A helical minibinder against an archaeal arsenate reductase

The starting design was a 76-residue minibinder that laid its first and third helices against an acidic, loop-rich face of an archaeal arsenate reductase (glutaredoxin). All structures and outcomes described here were computed, and none was measured.

Target sequence: MTTNTTHDRQEPSDDDAESAYALGFVCVQNAGRSQMATAFAERERAKRGLEDVVEITTGGTRPAGSVHDIVVEIMAEADGSGIDLSDRTPREISTAELNACDVVATMGCSTLELDADDVDVRDWALSDPDGADPETARRIRDAVEERVAALFDEVEADLSESA

Starting binder sequence: NNMRRARRRLRLMFARMAYQLQTGRMTEAEAEAYMARAAAALNPEEREVFDRMKRKFLRRYARWLERQARENGLIQ

Computed backbone of the complex, before any changes:
């Protein structure tokens, strides 16, 4: 039986992030591209057995109230991604949070000032699915999925480098 | 600043150790030796960060070991 941590509230919250390879996914609204990227990253992390090695964070510079309906729709498709995003809540993410990451993928947010000496910033020039027809939204979804899978290949290569 | 870079370096070290232990690229003895050498080179402020990261790393590694044992039928 796994140790239950129900009463373990004595440690500061910032202890949890400090020993993991940190990935950040950010767009303007945190309601489309970055939410899809996060879901795909969680899937890649689980598939590769990296839950105890990789931390994932996400947010937006001007978050929406909820994930875009078209994004929920096309992500839930059984013969596509099969992922339910309807319970995800967009949030604001600060540059301080992003500067704490090892890699940040940006998706259509041109105003972030990140410390390029300390953070590997990837500009994924992906179209905003908000207001798109379903076929266009699916193409964006598939492009996000491909970028995330490739990123995890790179992460594992980096983690494999000799100590 | 220098502490931000030190935190990043230490975080990356622990992430790499976790991965290499989990994939069999590094032994527990090698990881212990590496941590000891890394700790010896740190100033007091860096050492506090190192100790905090080490505690989290050990908790995560223990959970990973328990999960492996459960998946292999060695525990419930």
């Amino acid at each position: 039986m796994t140790t239950n941590t129900t009463h373990d509230r004595q440690e500061p919250s910032d202890d949890d992030a400090e020993s993991a390879y940190a990935l950040g996914f950010v767009c303007v609204q945190n309601a489309g591209r970055s939410q899809m990227a996060t879901a795909f990253a969680e899937r890649e992390r689980a598939k590769r057995g990296l839950e105890d090695v990789v931390e994932i964070t996400t947010g937006g510079t001007r978050p929406a109230g909820s994930v875009h309906d078209i994004v929920v729709e096309i992500m839930a498709e059984a013969d596509g991604s099969g992922i339910d995003l309807s319970d995800r809540t967009p949030r604001e993410i600060s540059t301080a949070e992003l500067n704490a990451c090892d890699v940040v993928a940006t998706m259509g947010c041109s105003t972030l000032e990140l410390d390029a000496d300390d953070v590997d910033v990837r500009d994924w020039a992906l179209s905003d699915p908000d207001g798109a027809d379903p076929e266009t939204a699916r193409r964006i979804r598939d492009a996000v999925e491909e970028r995330v899978a490739a990123l995890f290949d790179e992460v594992e290569a980096d983690l494999s480098e000799s100590a | 600043n220098n502490m931000r870079r030190a935190r990043r370096r230490l975080r990356l070290m622990f992430a790499r150790m976790a991965y290499q232990l989990q994939t069999g690229r590094m032994t527990e003895a090698e990881a212990e030796a590496y941590m000891a050498r890394a700790a010896a080179a740190l100033n007091p402020e860096e050492r506090e960060v190192f100790d905090r990261m080490k505690r989290k790393f050990l908790r995560r590694y223990a959970r990973w070991l328990e999960r492996q044992a459960r998946e292999n039928g060695l525990i419930q």

Along helix 1, binder Arg4, Arg5, Arg8 and Arg11 formed salt bridges among target Asp102, Asp115 and Asp118. Binder Leu12 and Ala15 rested on target Tyr21, while binder Arg16, Tyr19 and Gln20 met the target's C-terminal segment. Helix 2 contributed Tyr34, and basic side chains of helix 3 faced target Asp52 and the loop around target Glu18. This design was the first running best.

Trial 1, p.Arg4Tyr/p.Phe57Tyr/p.Arg60Lys, scored level with the start and was not kept. Binder position 4 exchanged its salt bridge to target Asp115 for a hydrogen bond to the Asn99 backbone and packing against Asp118. In helix 3, Tyr57 found no steady partner, and Lys60 bonded to target Ser19 in place of the arginine's contacts with Asp16 and Asp52.

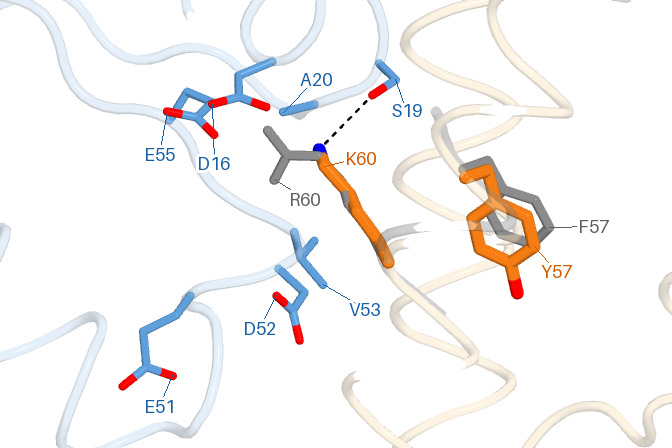
Binder p.Arg60Lys and p.Phe57Tyr near target Asp16, Ser19 and Asp52, with old side chains gray, new ones orange and target residues blue. Only one of the repeated predictions is pictured each time, with dashes for its possible hydrogen bonds; a bond that most other predictions lack is treated as absent in the text.

In trial 2, p.Arg16Tyr scored below the running best. The arginine had paired with target Asp158 and Glu161, whereas tyrosine only lay against Leu159, Ser162 and Ala163. Binder Gln20 also lost its bond to target Glu161, and binder Tyr34 its contact with target Ala163. A neutral ring apparently could not replace a positive charge beside this acidic segment.

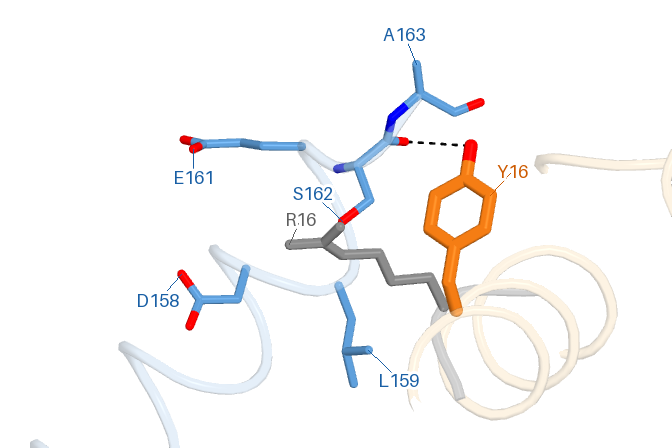
Binder p.Arg16Tyr beside target Asp158, Leu159 and Glu161.

Trial 3 combined p.Arg16Asn/p.Gln20His/p.Arg60Tyr and scored far below the running best. The original side chains had engaged target Asp158, Leu159 and Glu161 from helix 1, and target Asp16 and Asp52 from helix 3. The variant could not be placed reliably on the target, so its new contacts were unknown, and no single replacement could be blamed.

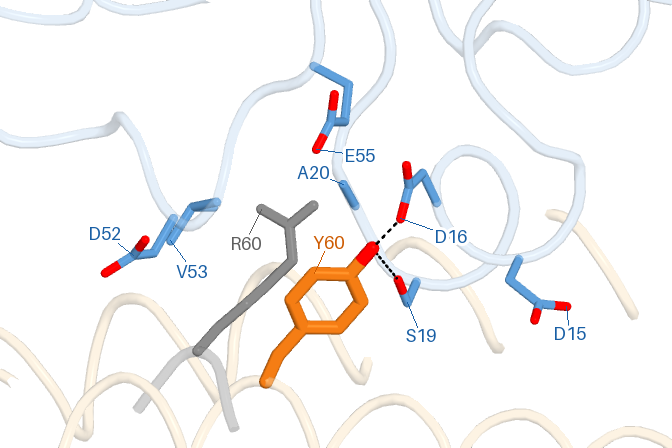
Binder p.Arg60Tyr with target Asp16, Ser19 and Asp52.

The replacement in trial 4, p.Arg63Lys, scored about the same as the running best. Lysine kept the charge in helix 3 but lost the salt bridge to target Asp52, suggesting that this pairing was dispensable, perhaps because binder Arg67 reached the same carboxylate.

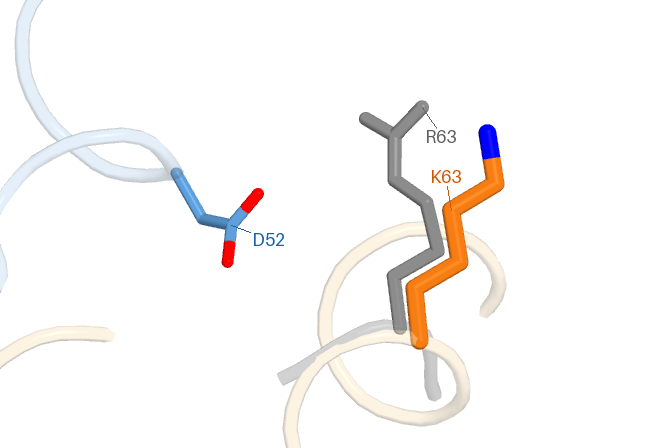
Binder p.Arg63Lys beside target Asp52.

Trial 5, p.Glu66Gln, scored on a par with the running best. Neither side chain made lasting contact with the target from this helix 3 position, and removing the negative charge brought no evident benefit.

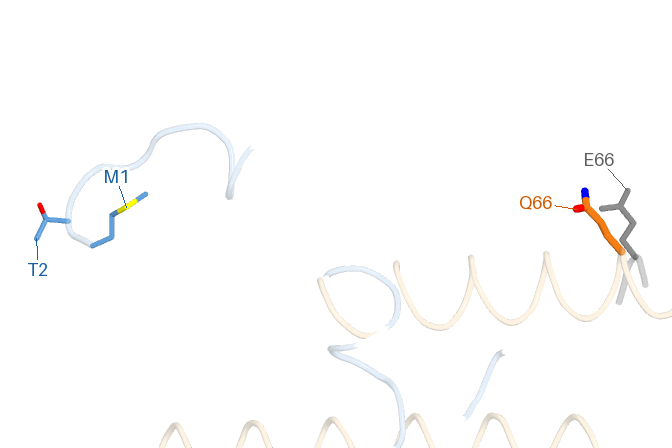
Binder p.Glu66Gln with target Met1 and Thr2.

With p.Arg52Lys, trial 6 scored level with the running best. A salt bridge from helix 3 to target Glu18 gave way to packing against Ala17. Binder Arg11, Lys56 and Arg60 also shed contacts with the same loop, whose starting arrangement therefore seemed to matter little.

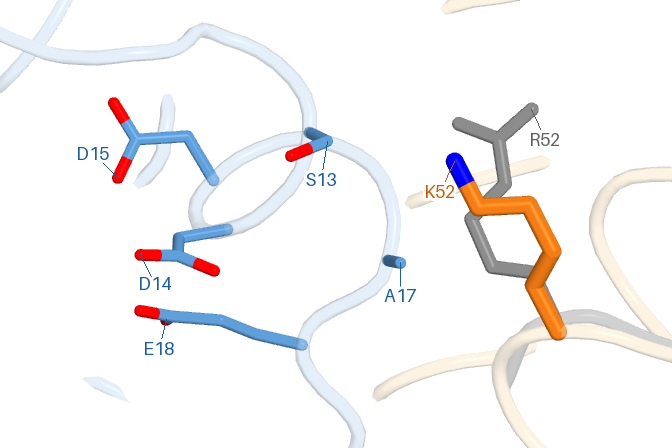
Binder p.Arg52Lys near target Ala17 and Glu18.

Trial 7, p.Arg11Lys/p.Arg16Lys/p.Tyr19Phe, scored neither above nor below the running best. Binder Lys11 preserved the salt bridge to target Asp102. Binder Lys16 lost the arginine's salt bridges but bonded to the backbone of target Ser162, so charge near this segment may have mattered more than exact pairing. Binder Phe19 gave up the hydrogen bond to target Glu156 while keeping the ring's contacts with Leu50, Glu156, Leu159 and Ser160.

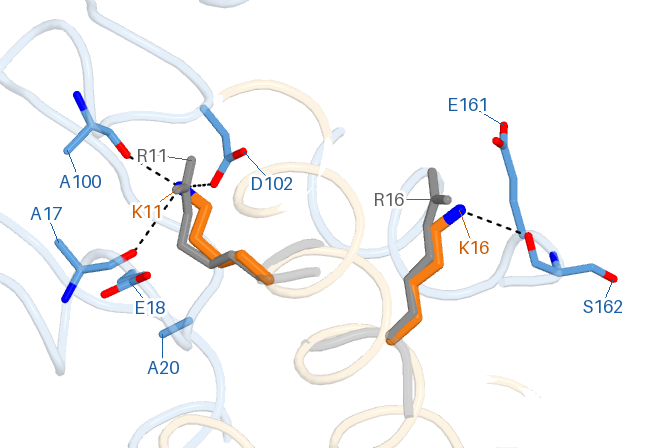
Binder p.Arg11Lys and p.Arg16Lys with target Ala100, Asp102, Glu161 and Ser162.

In trial 8, p.Arg11Thr/p.Arg52Leu/p.Arg63Lys scored below the running best, which was still the start. The three positions lost their salt bridges to target Asp102, Glu18 and Asp52, respectively. Binder Thr11 stayed against the target's Glu18 loop, and binder Leu52 met target Glu11 and Pro12. Since p.Arg63Lys alone had been neutral, the cost probably involved position 11, position 52 or the accumulated losses.

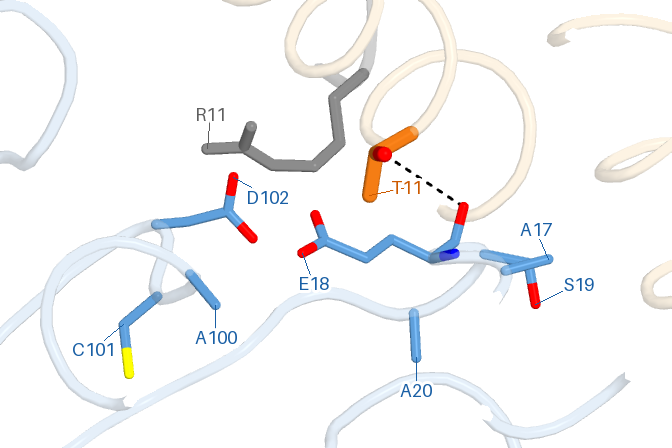
Binder p.Arg11Thr near target Glu18, Ala20 and Asp102.

Trial 9, p.Ala18Leu/p.Gln22Arg/p.Lys56Asp, scored far above the start and became the running best. In helix 1, Leu18 packed against target Asp52 and Val53, where alanine had only grazed Val53, and binder Arg22 bonded to the backbone of target Gly49. In helix 3, Lys56 had contacted target Asp15; the aspartate instead hydrogen-bonded to both the backbone and side chain of target Ser19. The backbones of binder Ala15 and Phe57 also gained bonds to that serine, although binder Arg52 lost its salt bridge. A short hydrogen-bond acceptor may have seated the loop between the helices, but the trial did not separate the three replacements.

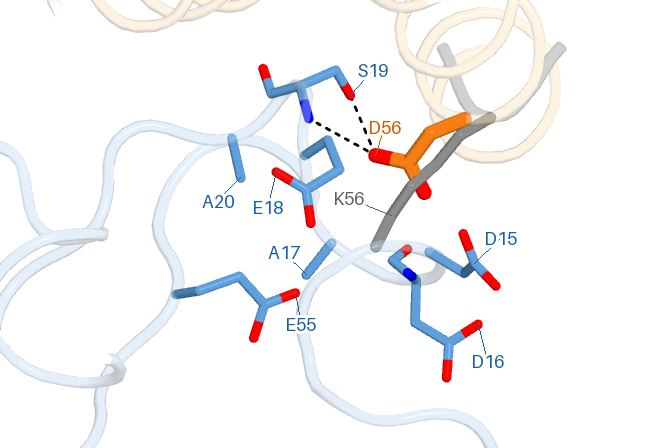
Binder p.Lys56Asp beside target Asp15, Glu18 and Ser19.

Made on this new background, p.Arg4Asn in trial 10 scored level with the running best. The shorter, neutral side chain lost the salt bridge to target Asp115 and only brushed Asp118. As in trial 1, this end of helix 1 appeared tolerant.

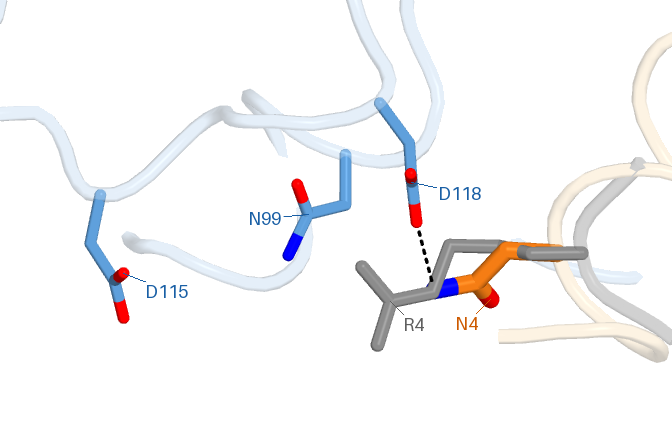
Binder p.Arg4Asn near target Asn99, Asp115 and Asp118.

Trial 11 introduced p.Arg4Lys/p.Leu18Phe/p.Phe57Arg and scored far below the running best. Binder Lys4 still paired with target Asp115, and binder Phe18 still covered target Asp52 and Val53. Binder Arg57 bonded to target Ser19 and the Asp52 backbone, replacing the bond from its own backbone to Ser19. Binder Phe14 and Asp56 each lost a contact with that serine, and binder Arg16 its salt bridge to target Glu161. Bulk at position 18 or charge at 57 may have disturbed the loop, despite contacts gained elsewhere.

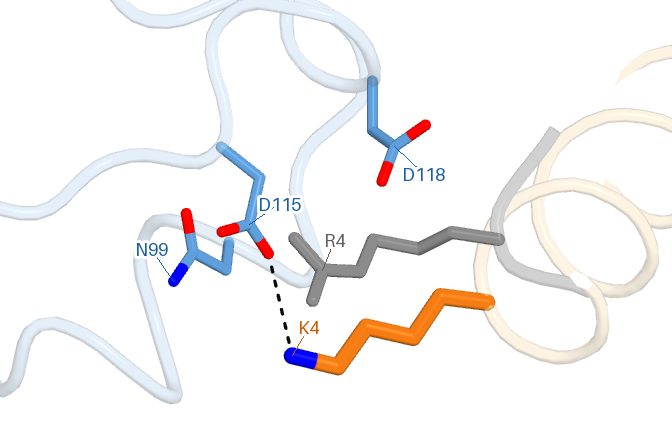
Binder p.Arg4Lys near target Asn99, Asp115 and Asp118.

In trial 12, p.Arg22Gln scored above the running best and was carried forward. Restoring the starting glutamine removed the bond to the backbone of target Gly49 and left only glancing contacts, while binder Asp56 ceased to pack against target Ser19. These contacts did not explain the improvement. The result did imply that the gain in trial 9 had come from one or both of the other replacements.

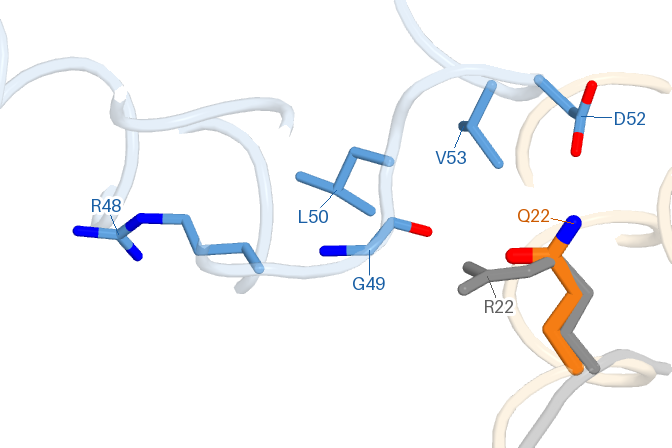
Binder p.Arg22Gln with target Gly49, Asp52 and Val53.

Trial 13, p.Leu18Ala/p.Tyr34Ile/p.Met53Ile, scored about even with the new running best and was not kept. Binder Ala18 and Ile34 scarcely reached target Val53 and Ala163, where their predecessors had packed, and binder position 53 shifted from target Ala17 to Glu18 and Ser19. Tolerance of alanine pointed toward binder Asp56 as the larger contributor in trial 9, although the isoleucines might have compensated for the missing leucine.

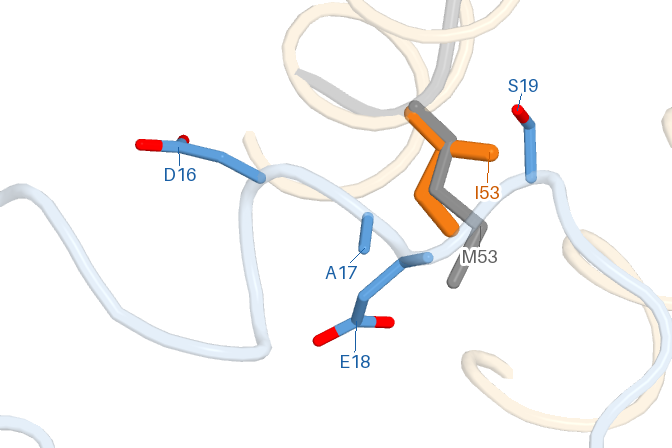
Binder p.Met53Ile beside target Ala17, Glu18 and Ser19.

The combination in trial 14, p.Arg11Glu/p.Gln20Arg/p.Arg63Val, scored far below the running best. Binder Glu11 put a negative charge beside target Asp102, formerly a salt-bridge partner, and binder Ala15 lost its backbone bond to target Ser19. Binder Arg20 bonded to the target backbone at Ser160 instead of Leu159 and Glu161, and binder Val63 could not pair with target Asp52. Repulsion at position 11 was a likely cause, though it was not tested alone.

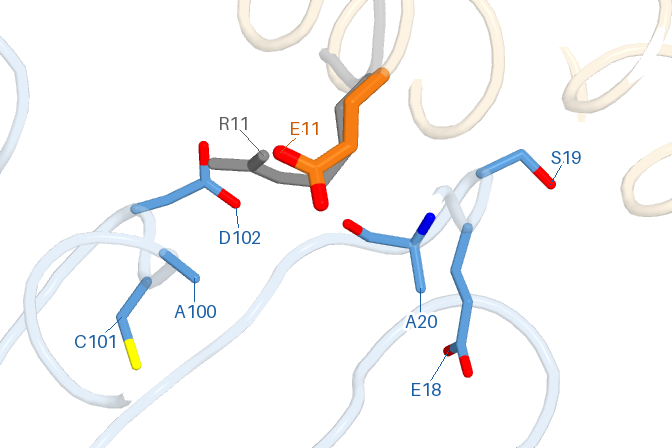
Binder p.Arg11Glu near target Ala20, Ala100 and Asp102.

Trial 15, p.Leu12Ser/p.Arg16Ile/p.Arg52Gln, scored below the running best. Binder Ser12 lost the leucine's contact with target Tyr21, and binder Gln52 left target Ala17. Binder Ile16 still lay against target Leu159 but made no salt bridges. This agreed with a preference for positive charge at position 16, though the lost hydrophobic packing could also have contributed.

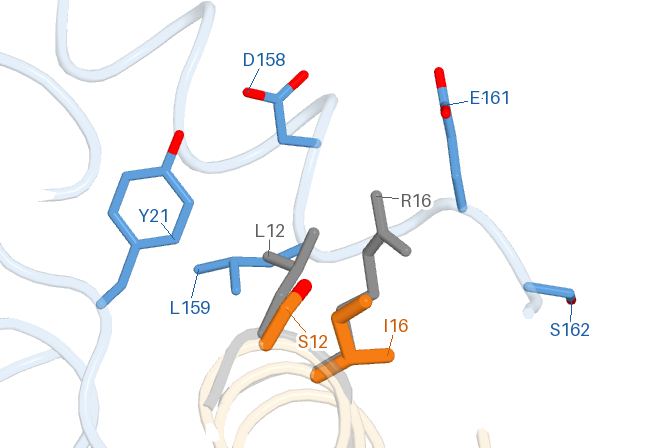
Binder p.Arg16Ile and p.Leu12Ser with target Tyr21, Asp158, Leu159 and Glu161.

With p.Gln20Met, trial 16 scored level with the running best. Hydrogen bonds to the backbone of target Leu159 and Glu161 were traded for packing against Ser160, suggesting that either kind of contact could serve here.

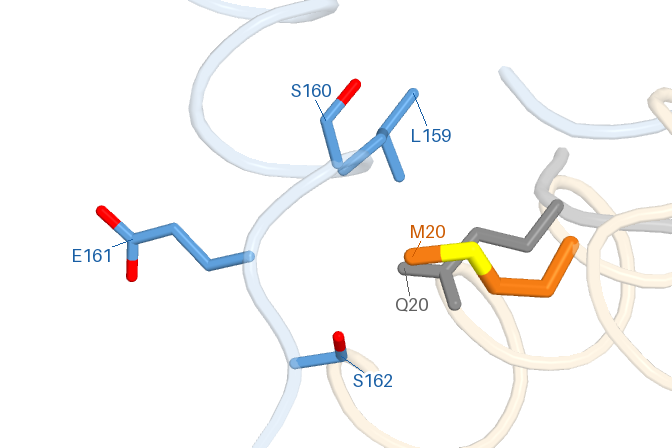
Binder p.Gln20Met beside target Leu159, Ser160 and Glu161.

In trial 17, p.Leu18Tyr scored far below the running best. Tyrosine kept the packing against target Asp52 and Val53 and added a hydrogen bond to Asp52. However, the backbones of binder Ala15 and Phe57 lost their bonds to target Ser19, and binder Arg60 left target Glu55 for that serine. The ring probably crowded the interface, an interpretation that also fitted the phenylalanine variant and the tolerance of alanine.

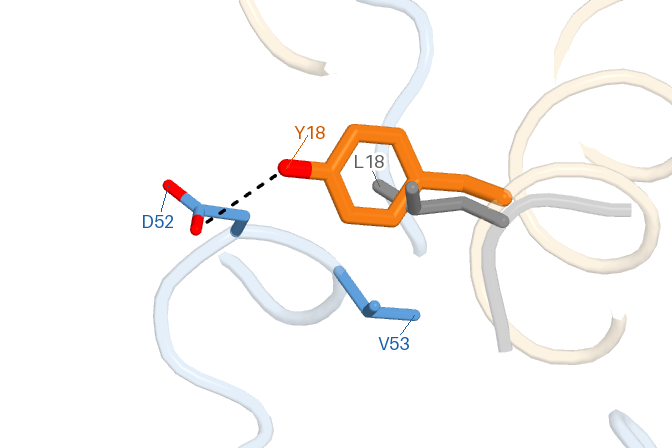
Binder p.Leu18Tyr beside target Asp52 and Val53.

The best design overall came from trial 12. It differed from the start by p.Ala18Leu/p.Lys56Asp, scored far above it and had a confidently predicted interface.

Final binder sequence: NNMRRARRRLRLMFARMLYQLQTGRMTEAEAEAYMARAAAALNPEEREVFDRMKRDFLRRYARWLERQARENGLIQ

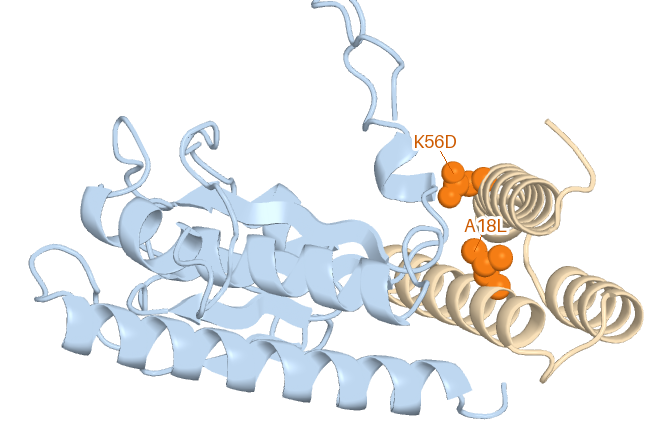
The whole final complex, with the target pale blue, the binder pale orange and the side chains from p.Ala18Leu/p.Lys56Asp as orange spheres.

The predictions favored a binder that combined a basic first helix with a close hold on target Ser19, supplied by binder Asp56 and the backbones of binder Ala15 and Phe57. They favored arginine or lysine at binder position 11, facing target Asp102, and at position 16, facing the acidic C-terminal segment. Binder position 18 suited leucine or alanine, and position 19 accepted tyrosine or phenylalanine. Leucine at position 12, against target Tyr21, seemed worth keeping, while binder positions 4, 20, 52, 63 and 66 tolerated the single replacements tried. The clearest things to avoid in the binder were tyrosine at 16 or 18 and arginine at 22. Combined replacements also cast doubt on neutral or acidic residues at 11, other neutral residues at 16, phenylalanine at 18 and arginine at 57. Even on this acidic target, predicted binding appeared to depend more on where positive charge sat than on how much the binder carried.